Designing a minibinder against an Actinoplanes Tat pathway signal sequence domain protein

The target is a Tat pathway signal sequence domain protein from Actinoplanes, possibly a single domain of it.

Target sequence: MAISRTRFLSLRAAAAATLATTAMTAGLAAPAHADPRVFTARITIDNQTRESFELISYEVTEGENVISPNQTIPAKSSDWLKTTANVDQGGTSGSVKYAASGGGQLVIYFSNPYEEPNSSNCFVPEGLSCSTSDNGQYETEMTFTITNA

Starting binder sequence: FEEGLTPDEKEAVKAARELLKKYGAENPVAVMIEVRKIARELARNSGLGEKERRAAFTRMFELAERVVQAAYRESQQ

Co-folded model of the target and the binder:
Amino acid sequence: MAISRTRFLSLRAAAAATLATTAMTAGLAAPAHADPRVFTARITIDNQTRESFELISYEVTEGENVISPNQTIPAKSSDWLKTTANVDQGGTSGSVKYAASGGGQLVIYFSNPYEEPNSSNCFVPEGLSCSTSDNGQYETEMTFTITNA
Amino acid sequence: FEEGLTPDEKEAVKAARELLKKYGAENPVAVMIEVRKIARELARNSGLGEKERRAAFTRMFELAERVVQAAYRESQQ
């Protein structure tokens, strides 16, 4: 019965054109001067492309919304959103999806969990690239930078 | 791509491939949410110290994300 677990999740692979970076200091305590009960995620979307992005959906899956994203991110501009949670809520996470003016969708996922590393993903249609930075603090600042490929 | 991967890293990549079949390549966040759970479990059971477990988690997550990103791009064509 040793093979009865978790094998059902194999998936197909594709070419490695993905850019993703996660800072490793997430989930450790900030300096003692801060209230350790509050976690935040400030998410910046830095659109360095010739395209605009139109909001399709925004979901906070853990924690609560503080600042919602704008409906549109014009070409060569940025936007931001913010969520929060306390330690009792287990951190904060969410996703946001945009229609790209050139076709396809931009999909962003972020997670600032209590006592685990931050996680983030940025999925872009062909022709775009995305990179992620993360400061790894209790008050996490993640930046998703979108460029023309 | 798979050259030089640890057994756990290969398992994470395999899981991402299976989750893409389950959720579809057009639903990459659903895939990565489940990948995160699997990578966390693999790192926790690795027998490594805390610092090494965090690094192992990050590598597994990044490797799986590469697989999912490529599949996502194909789905957007």
């Amino acid at each position: 019965m040793a093979i009865s677990r978790t094998r059902f999740l194999s998936l197909r692979a594709a070419a490695a054109a993905t850019l993703a970076t996660t800072a490793m200091t997430a989930g450790l305590a900030a300096p003692a001067h801060a209230d350790p009960r509050v976690f935040t995620a400030r998410i910046t979307i830095d659109n360095q492309t010739r395209e605009s992005f139109e909001l399709i959906s925004y979901e906070v899956t853990e924690g609560e919304n503080v600042i919602s994203p704008n409906q549109t991110i014009p070409a060569k501009s940025s936007d931001w959103l913010k969520t929060t949670a306390n330690v009792d809520q287990g951190g904060t996470s969410g996703s946001v999806k945009y229609a790209a003016s050139g076709g396809g969708q931009l999909v962003i996922y972020f997670s600032n969990p209590y006592e685990e590393p931050n996680s983030s993903n940025c999925f872009v249609p062909e022709g775009l690239s995305c990179s992620t930075s993360d400061n790894g603090q209790y008050e996490t600042e993640m930046t998703f930078t979108i460029t023309n490929a | 791509f798979e050259e030089g991967l640890t057994p756990d890293e290969k398992e994470a990549v395999k899981a991402a491939r299976e989750l893409l079949k389950k959720y579809g390549a057009e639903n990459p966040v659903a895939v990565m949410i489940e990948v995160r759970k699997i990578a966390r479990e693999l790192a926790r059971n690795s027998g490594l110290g805390e610092k090494e477990r965090r690094a192992a988690f990050t590598r597994m997550f990044e490797l799986a994300e590469r697989v999912v990103q490529a599949a996502y791009r194909e789905s957007q064509q």

All structures and binding changes here are computed predictions, not measurements.

Consider Ala16→Glu/Gln69→Phe in the binder. Relative to the starting design, predicted affinity is sharply lowered, and the candidate has no reliable placement. Ala16 has no steady contact, whereas Gln69 hydrogen-bonds to the target's Cys122 backbone and touches its Phe123. Phenylalanine cannot make that bond and may crowd the site, but either mutation could be responsible. The starting design remains the current lead.

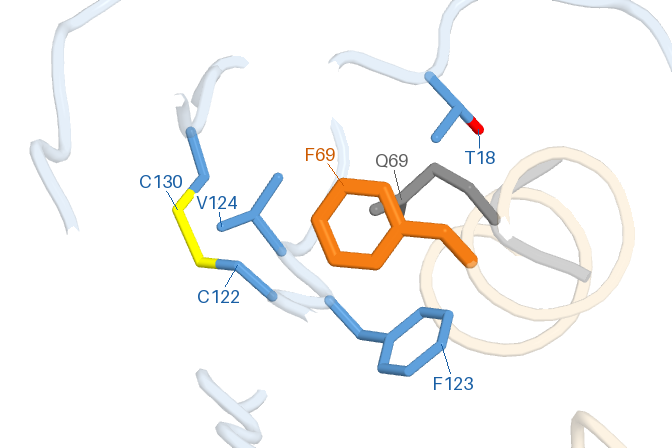
Gln69→Phe near the target's Cys122, Phe123 and Val124, with the old side chain gray, the new one orange and target residues blue. The close-ups each come from a single predicted structure, whose polar contacts are dashed; the text counts only contacts that most of the models share.

What happens to predicted binding with Arg17→Gln/Glu18→Ser is that it stays about level. The binder shifts, but neither of these first-helix positions holds the target before or after, which probably explains why their charges are dispensable. Neither mutation is kept.

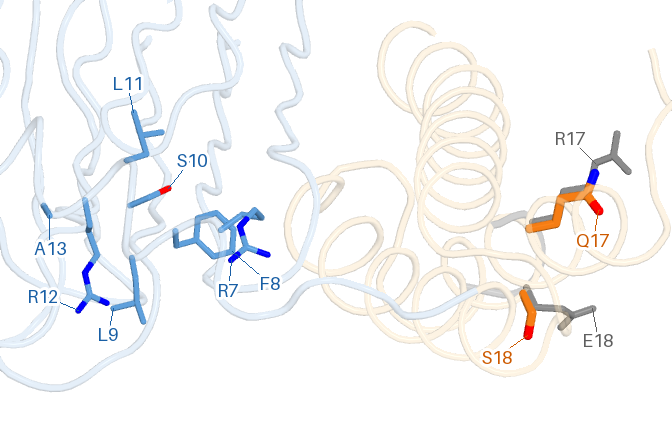
Arg17→Gln/Glu18→Ser with the target's Arg7 through Ala13.

In the modelled complex, Lys14→His/Ala70→Met is roughly affinity-neutral. Again the binder moves, and again neither position makes a lasting contact, even with the longer methionine. The current lead stands.

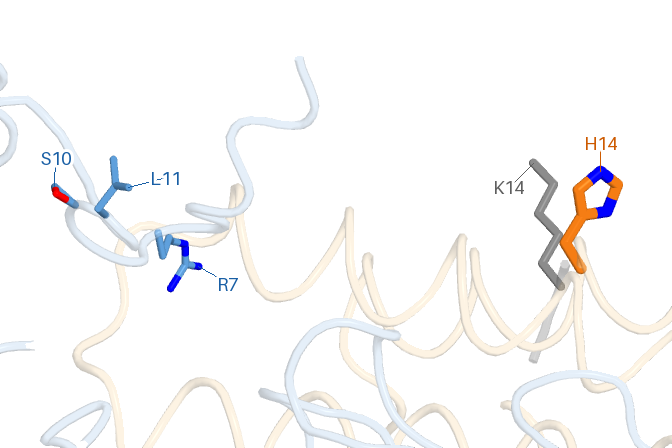
Lys14→His with the target's Arg7, Ser10 and Leu11.

Arg17→Phe/Tyr72→Arg greatly weakens predicted binding and is dropped. Position 17 stays out of contact. Tyr72 rests against the target's Phe123 and Val124 and hydrogen-bonds to its Gln105 backbone. Arginine keeps that bond and the Phe123 contact, and trades packing with Val124 for a backbone bond. However, the binder shifts, and its Gln69 and Gln76 lose their backbone bonds. A flat ring may seat this helix better than a flexible, charged chain.

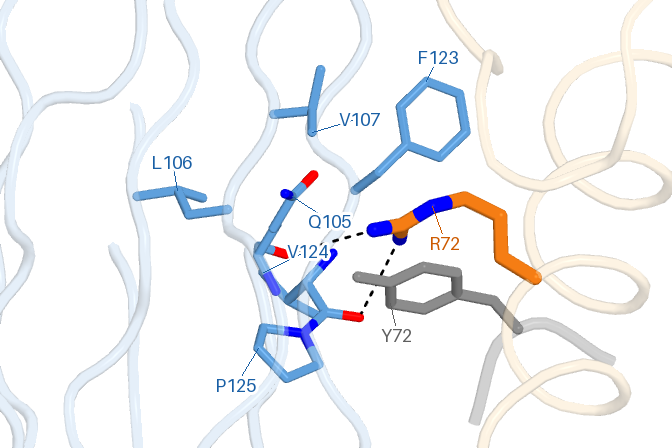
Tyr72→Arg among the target's Gln105, Val107, Phe123 and Val124.

With Lys14→Glu/Ala16→Asn, the binder is expected to grip the target far worse. Neither position had a steady contact, and Asn16 now just grazes the target's Ser10, Leu11 and Ala14. In the shifted complex, the binder's Leu19, Tyr23 and Arg36 meet the target's Arg7, Ile3 and Tyr109, respectively. These added contacts do not explain the decline, and the candidate is set aside.

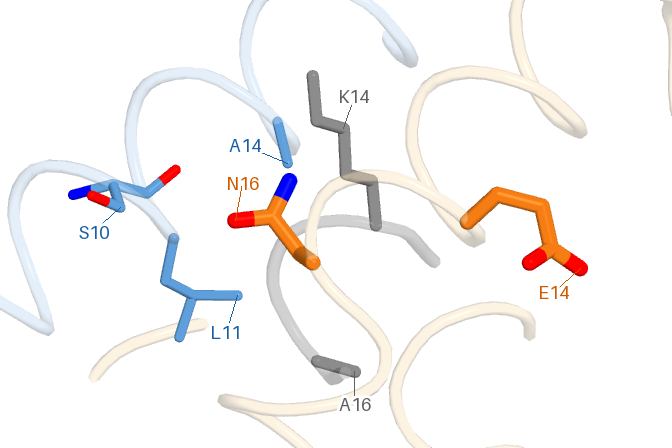
Lys14→Glu/Ala16→Asn beside the target's Ser10, Leu11 and Ala14.

For Glu18→Ser alone, the computed verdict is inconsequential. The binder repositions, but neither side chain engages the target, echoing the earlier pair that included this mutation. The current lead is unchanged.

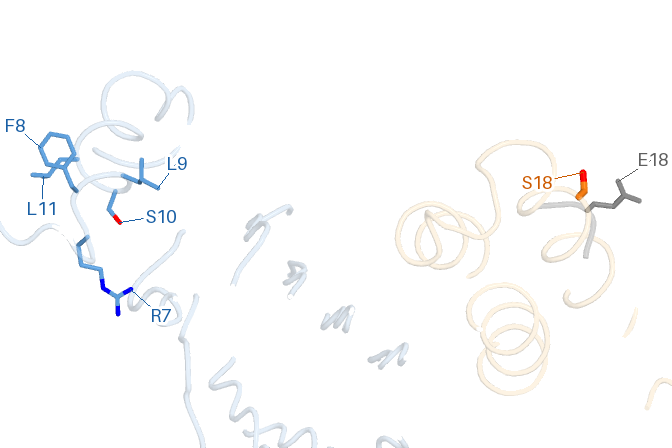
Glu18→Ser with the target's Arg7 through Leu11.

Consider Arg36→Phe/Ala71→Val. Relative to the current lead, predicted affinity is neither clearly raised nor lowered. Position 36 gives up a hydrogen bond to the target's Ser111 and leans on its Pro113 and Glu116, while position 71 stays uninvolved. As the binder shifts, its Arg40 loses a salt bridge, its Arg44 pairs with the target's Glu115 and Glu116, and its Arg54 bonds to the Glu115 backbone. Gains and losses may cancel, and the pair is not kept.

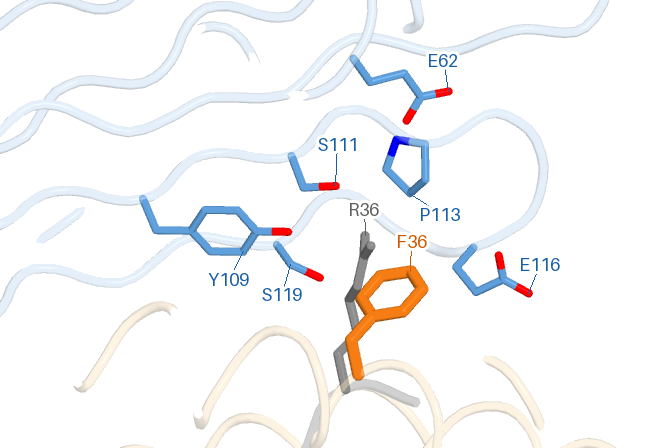
Arg36→Phe near the target's Ser111, Pro113 and Glu116.

What happens to predicted binding with Arg36→Lys/Phe57→Trp is that it goes up. The binder shifts, and Lys36 hydrogen-bonds to the target's Ser119 and Asn121, where arginine reached Ser111. Trp57 lies against the target's Pro117, which phenylalanine only brushed. Lysine's compact charged tip suits clustered oxygen atoms, and a broad ring suits proline, so either could contribute. This candidate becomes the current lead.

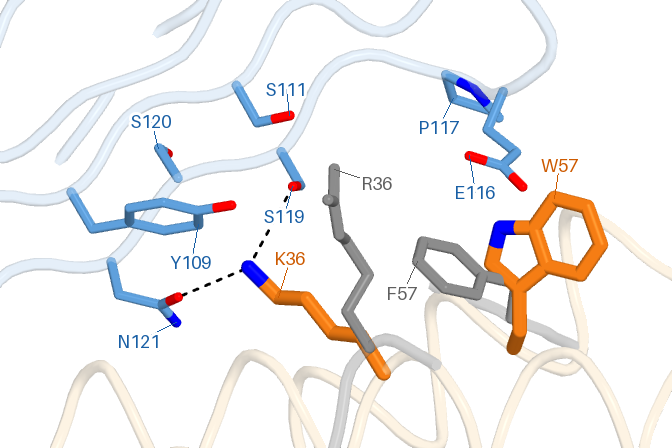
Arg36→Lys/Phe57→Trp with the target's Ser111, Pro117, Ser119 and Asn121.

In the modelled complex, Glu65→Gly is affinity-enhancing. Glutamate hydrogen-bonds to the target's Asn121 and presses against both it and Phe123, while glycine hardly reaches either. Yet the binder's Lys36 gains a bond to the target's Tyr109, Arg54 bonds to the target's Glu115 backbone, and Phe61 meets the target's Ser120. Glycine usually costs helix stability, but removing a bulky, charged group may let these neighbours settle better. The mutation joins the current lead.

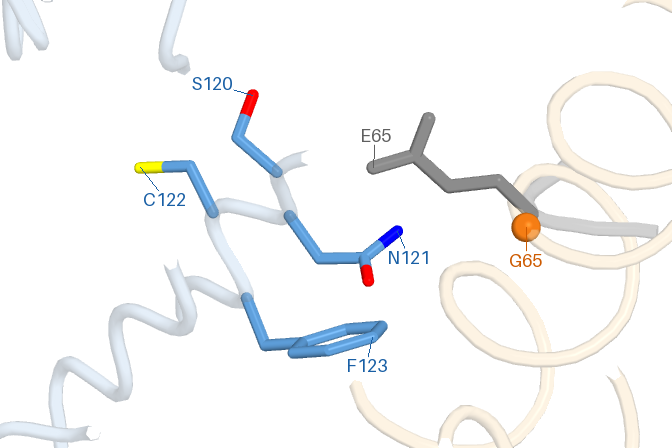
Glu65→Gly facing the target's Asn121 and Phe123.

Met32→Tyr severely weakens predicted binding. Tyrosine retains methionine's contacts with the target's Asn121 and Phe123 and adds Tyr109. Elsewhere, the binder's Lys36, Trp57 and Phe61 lose the target's Ser111, Ser119 and Ser120, respectively. The rigid ring seems to prop apart surfaces that pliable methionine lets close, and Met32 stays.

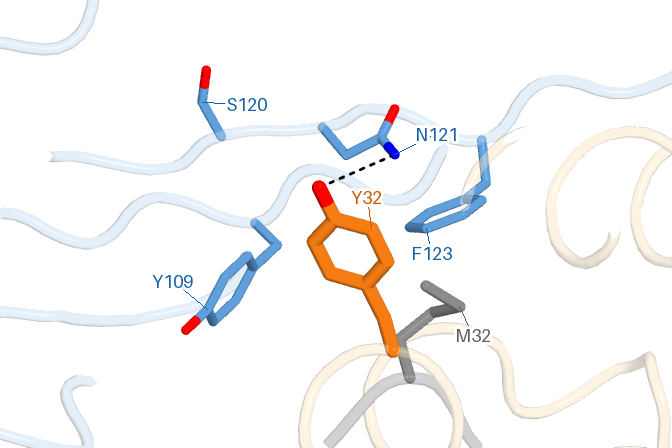
Met32→Tyr among the target's Tyr109, Asn121 and Phe123.

With Lys36→Asn/Val68→Leu, the modelled binder holds the target much less well. Lys36 now bonds to the target's Tyr109, Ser111 and Ser119, but the shorter asparagine reaches only Tyr109. Leu68 touches the target's Phe123 as valine did, while the binder's Met32 slips from that ring toward Tyr109 and its Phe61 loses the target's Ser120 and Asn121. Lost reach and added bulk are both plausible causes, and neither mutation is kept.

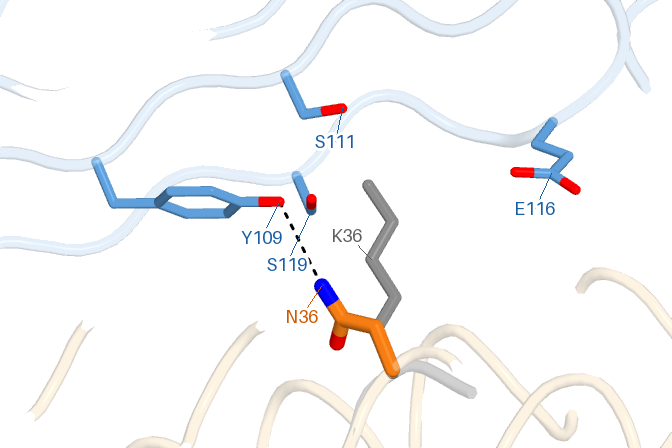
Lys36→Asn near the target's Tyr109, Ser111 and Ser119.

For Ala39→Ile/Gln69→Ala, the computed verdict is beneficial. Position 39 has no steady contact in either form. Gln69 by now only touches the target's Phe123, which alanine also does with less polar bulk. The binder's Lys36 gains packing against the target's Tyr109, and Trp57 against its Glu116, although Arg54 loses its backbone bond. The fit may be snugger, but the credit cannot be divided. Both mutations enter the current lead.

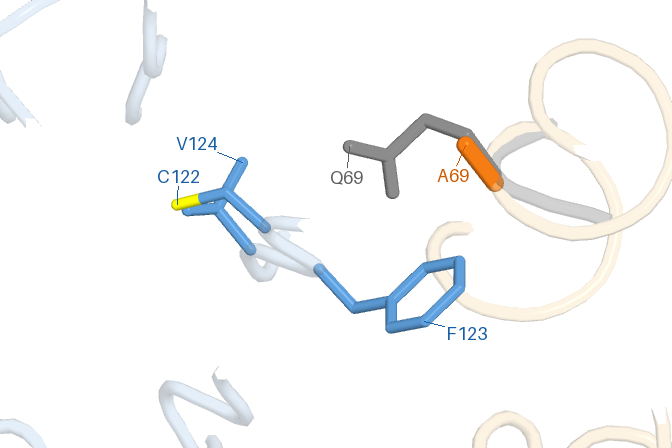
Gln69→Ala beside the target's Cys122, Phe123 and Val124.

Consider Lys36→Tyr/Val68→Glu. Relative to the current lead, predicted affinity falls steeply, and no trustworthy arrangement emerges. The pair removes the lysine that bonds to the target's Tyr109, Ser111 and Ser119, and puts a charge where valine met the target's nonpolar Phe123. Either could be costly, and the candidate is discarded.

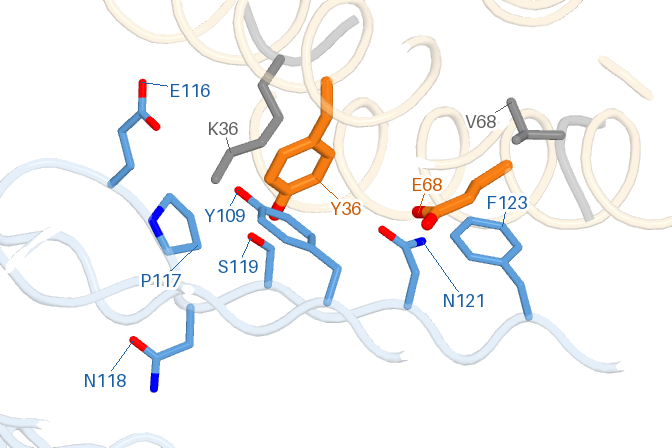
Lys36→Tyr/Val68→Glu with the target's Tyr109, Ser119 and Phe123.

What happens to predicted binding with Lys36→Ser/Phe61→Ser is that it drops a long way. Lysine's hydrogen bonds vanish, as does phenylalanine's cover over the target's Ser119, Ser120 and Asn121, and the binder's Trp57 also loses Ser119. Neither serine holds the target, probably because both are too short. The current lead stands.

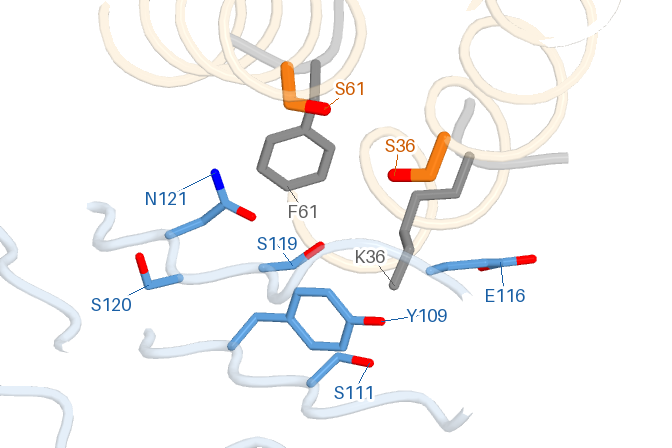
Lys36→Ser/Phe61→Ser opposite the target's Tyr109, Ser111 and Ser119 through Asn121.

In the modelled complex, Lys36→Trp/Arg40→Asn is strongly affinity-reducing. Tryptophan abandons lysine's hydrogen bonds to sit against the target's Pro113 and Glu116. Asn40 still touches Glu116 but, being neutral, cannot keep arginine's salt bridge. The binder shifts, and its Val29, Arg54 and Trp57 each lose a contact. Losing both positive charges near an acidic loop may be part of the cost, and the pair is rejected.

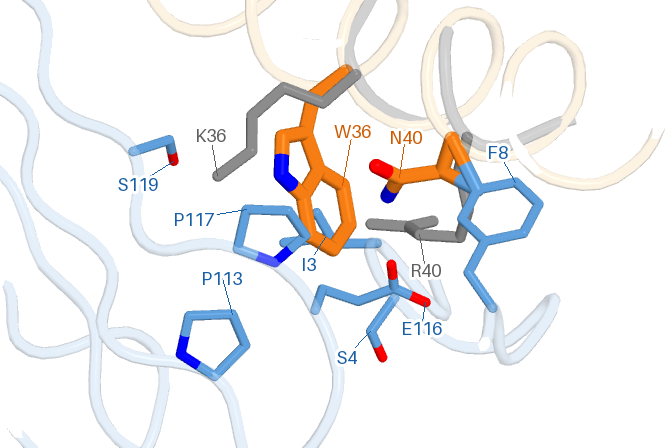
Lys36→Trp/Arg40→Asn near the target's Pro113, Glu116 and Ser119.

Pro28→Tyr drastically weakens predicted binding, leaving no dependable placement. Proline sits against the target's Phe123 and is well suited to the beginning of a helix. Tyrosine may be too large for the space or may disturb the binder's local shape, so Pro28 stays.

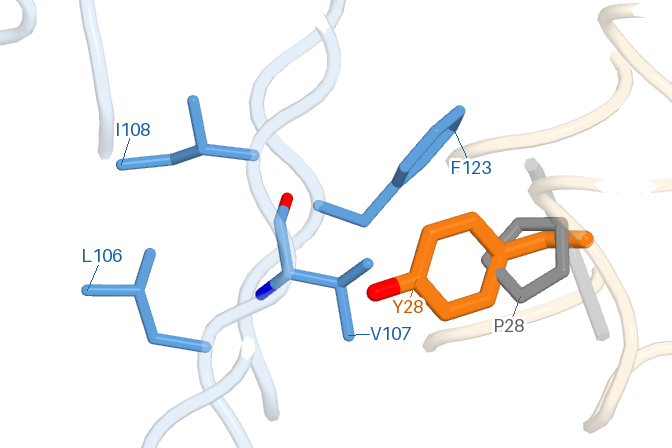
Pro28→Tyr near the target's Val107 and Phe123.

With Met32→Lys/Arg40→Met, the binder is expected to grip far worse, and its position becomes uncertain. Lysine brings a charge to where methionine met the target's Asn121 and Phe123, while Met40 cannot form a salt bridge with the target's Glu116. Both look like chemical mismatches, though their effects cannot be separated. Neither is adopted.

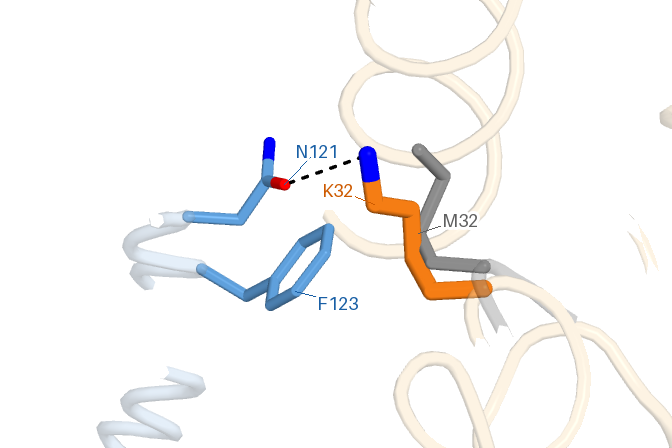
Met32→Lys beside the target's Asn121 and Phe123.

For Lys36→Tyr/Gln76→Glu, the computed verdict is strongly detrimental. Tyrosine leaves lysine's partners to touch and hydrogen-bond with the target's Glu116. Glu76 stays against the target's Pro125 but, lacking glutamine's hydrogen donor, loses the bond to its Gln105 backbone. The binder shifts and its Arg54 regains a backbone bond, apparently too little compensation. The current lead is retained.

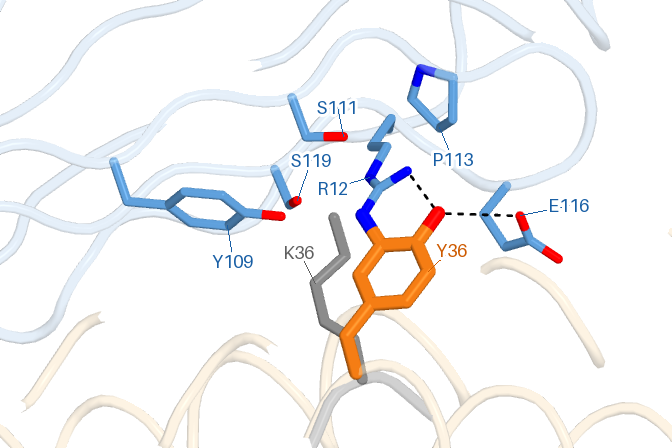
Lys36→Tyr near the target's Tyr109, Ser111, Glu116 and Ser119.

The best design overall carries Arg36→Lys/Ala39→Ile/Phe57→Trp/Glu65→Gly/Gln69→Ala. It is predicted to bind far better than the start, with a confidently modelled interface.

Final binder sequence: FEEGLTPDEKEAVKAARELLKKYGAENPVAVMIEVKKIIRELARNSGLGEKERRAAWTRMFELAGRVVAAAYRESQQ

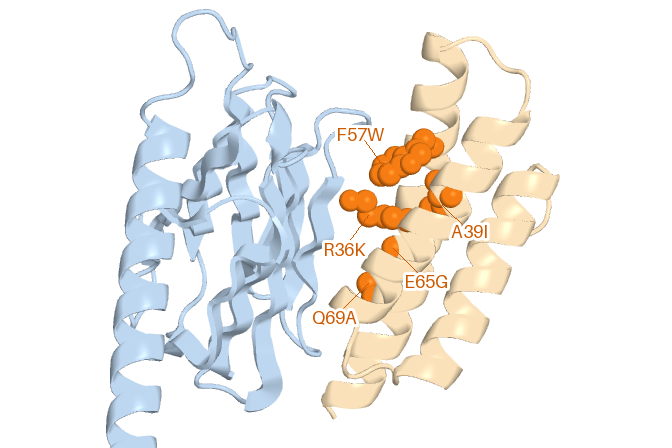
The final complex, with the target pale blue, the binder pale orange and side chains that differ from the start as orange spheres.

The predictions favor a binder whose second and third helices cover the target's strands and adjoining loops. Around the target's Phe123, they favor compact or flexible nonpolar residues: the binder's Pro28, Met32, Val68 and Ala69, with Gly65 leaving room nearby. Tyrosine at 28 or 32 is disfavored even alone, and candidates bringing a charge to 32 or 68 also fare badly.

At binder position 36, they favor lysine, long enough to bond with the target's Tyr109, Ser111 and Ser119. Every candidate replacing it does far worse, though each carries a second mutation, and phenylalanine with Val71 is tolerated in the starting design. The binder's Val29 and Ile33 add nonpolar cover on Tyr109, and Arg40 supplies a positive partner for the target's Glu116.

Finally, they favor aromatic rings at binder positions 57, 61 and 72, lying over the target's Pro117, Ser119 through Asn121, and Phe123, with Tyr72 and Gln76 hydrogen-bonding to the target's Gln105 backbone. First-helix mutations bring no predicted gain, and both candidates altering Ala16 do poorly. Above all, the predictions argue against gaining one contact at the expense of the neighbours' fit.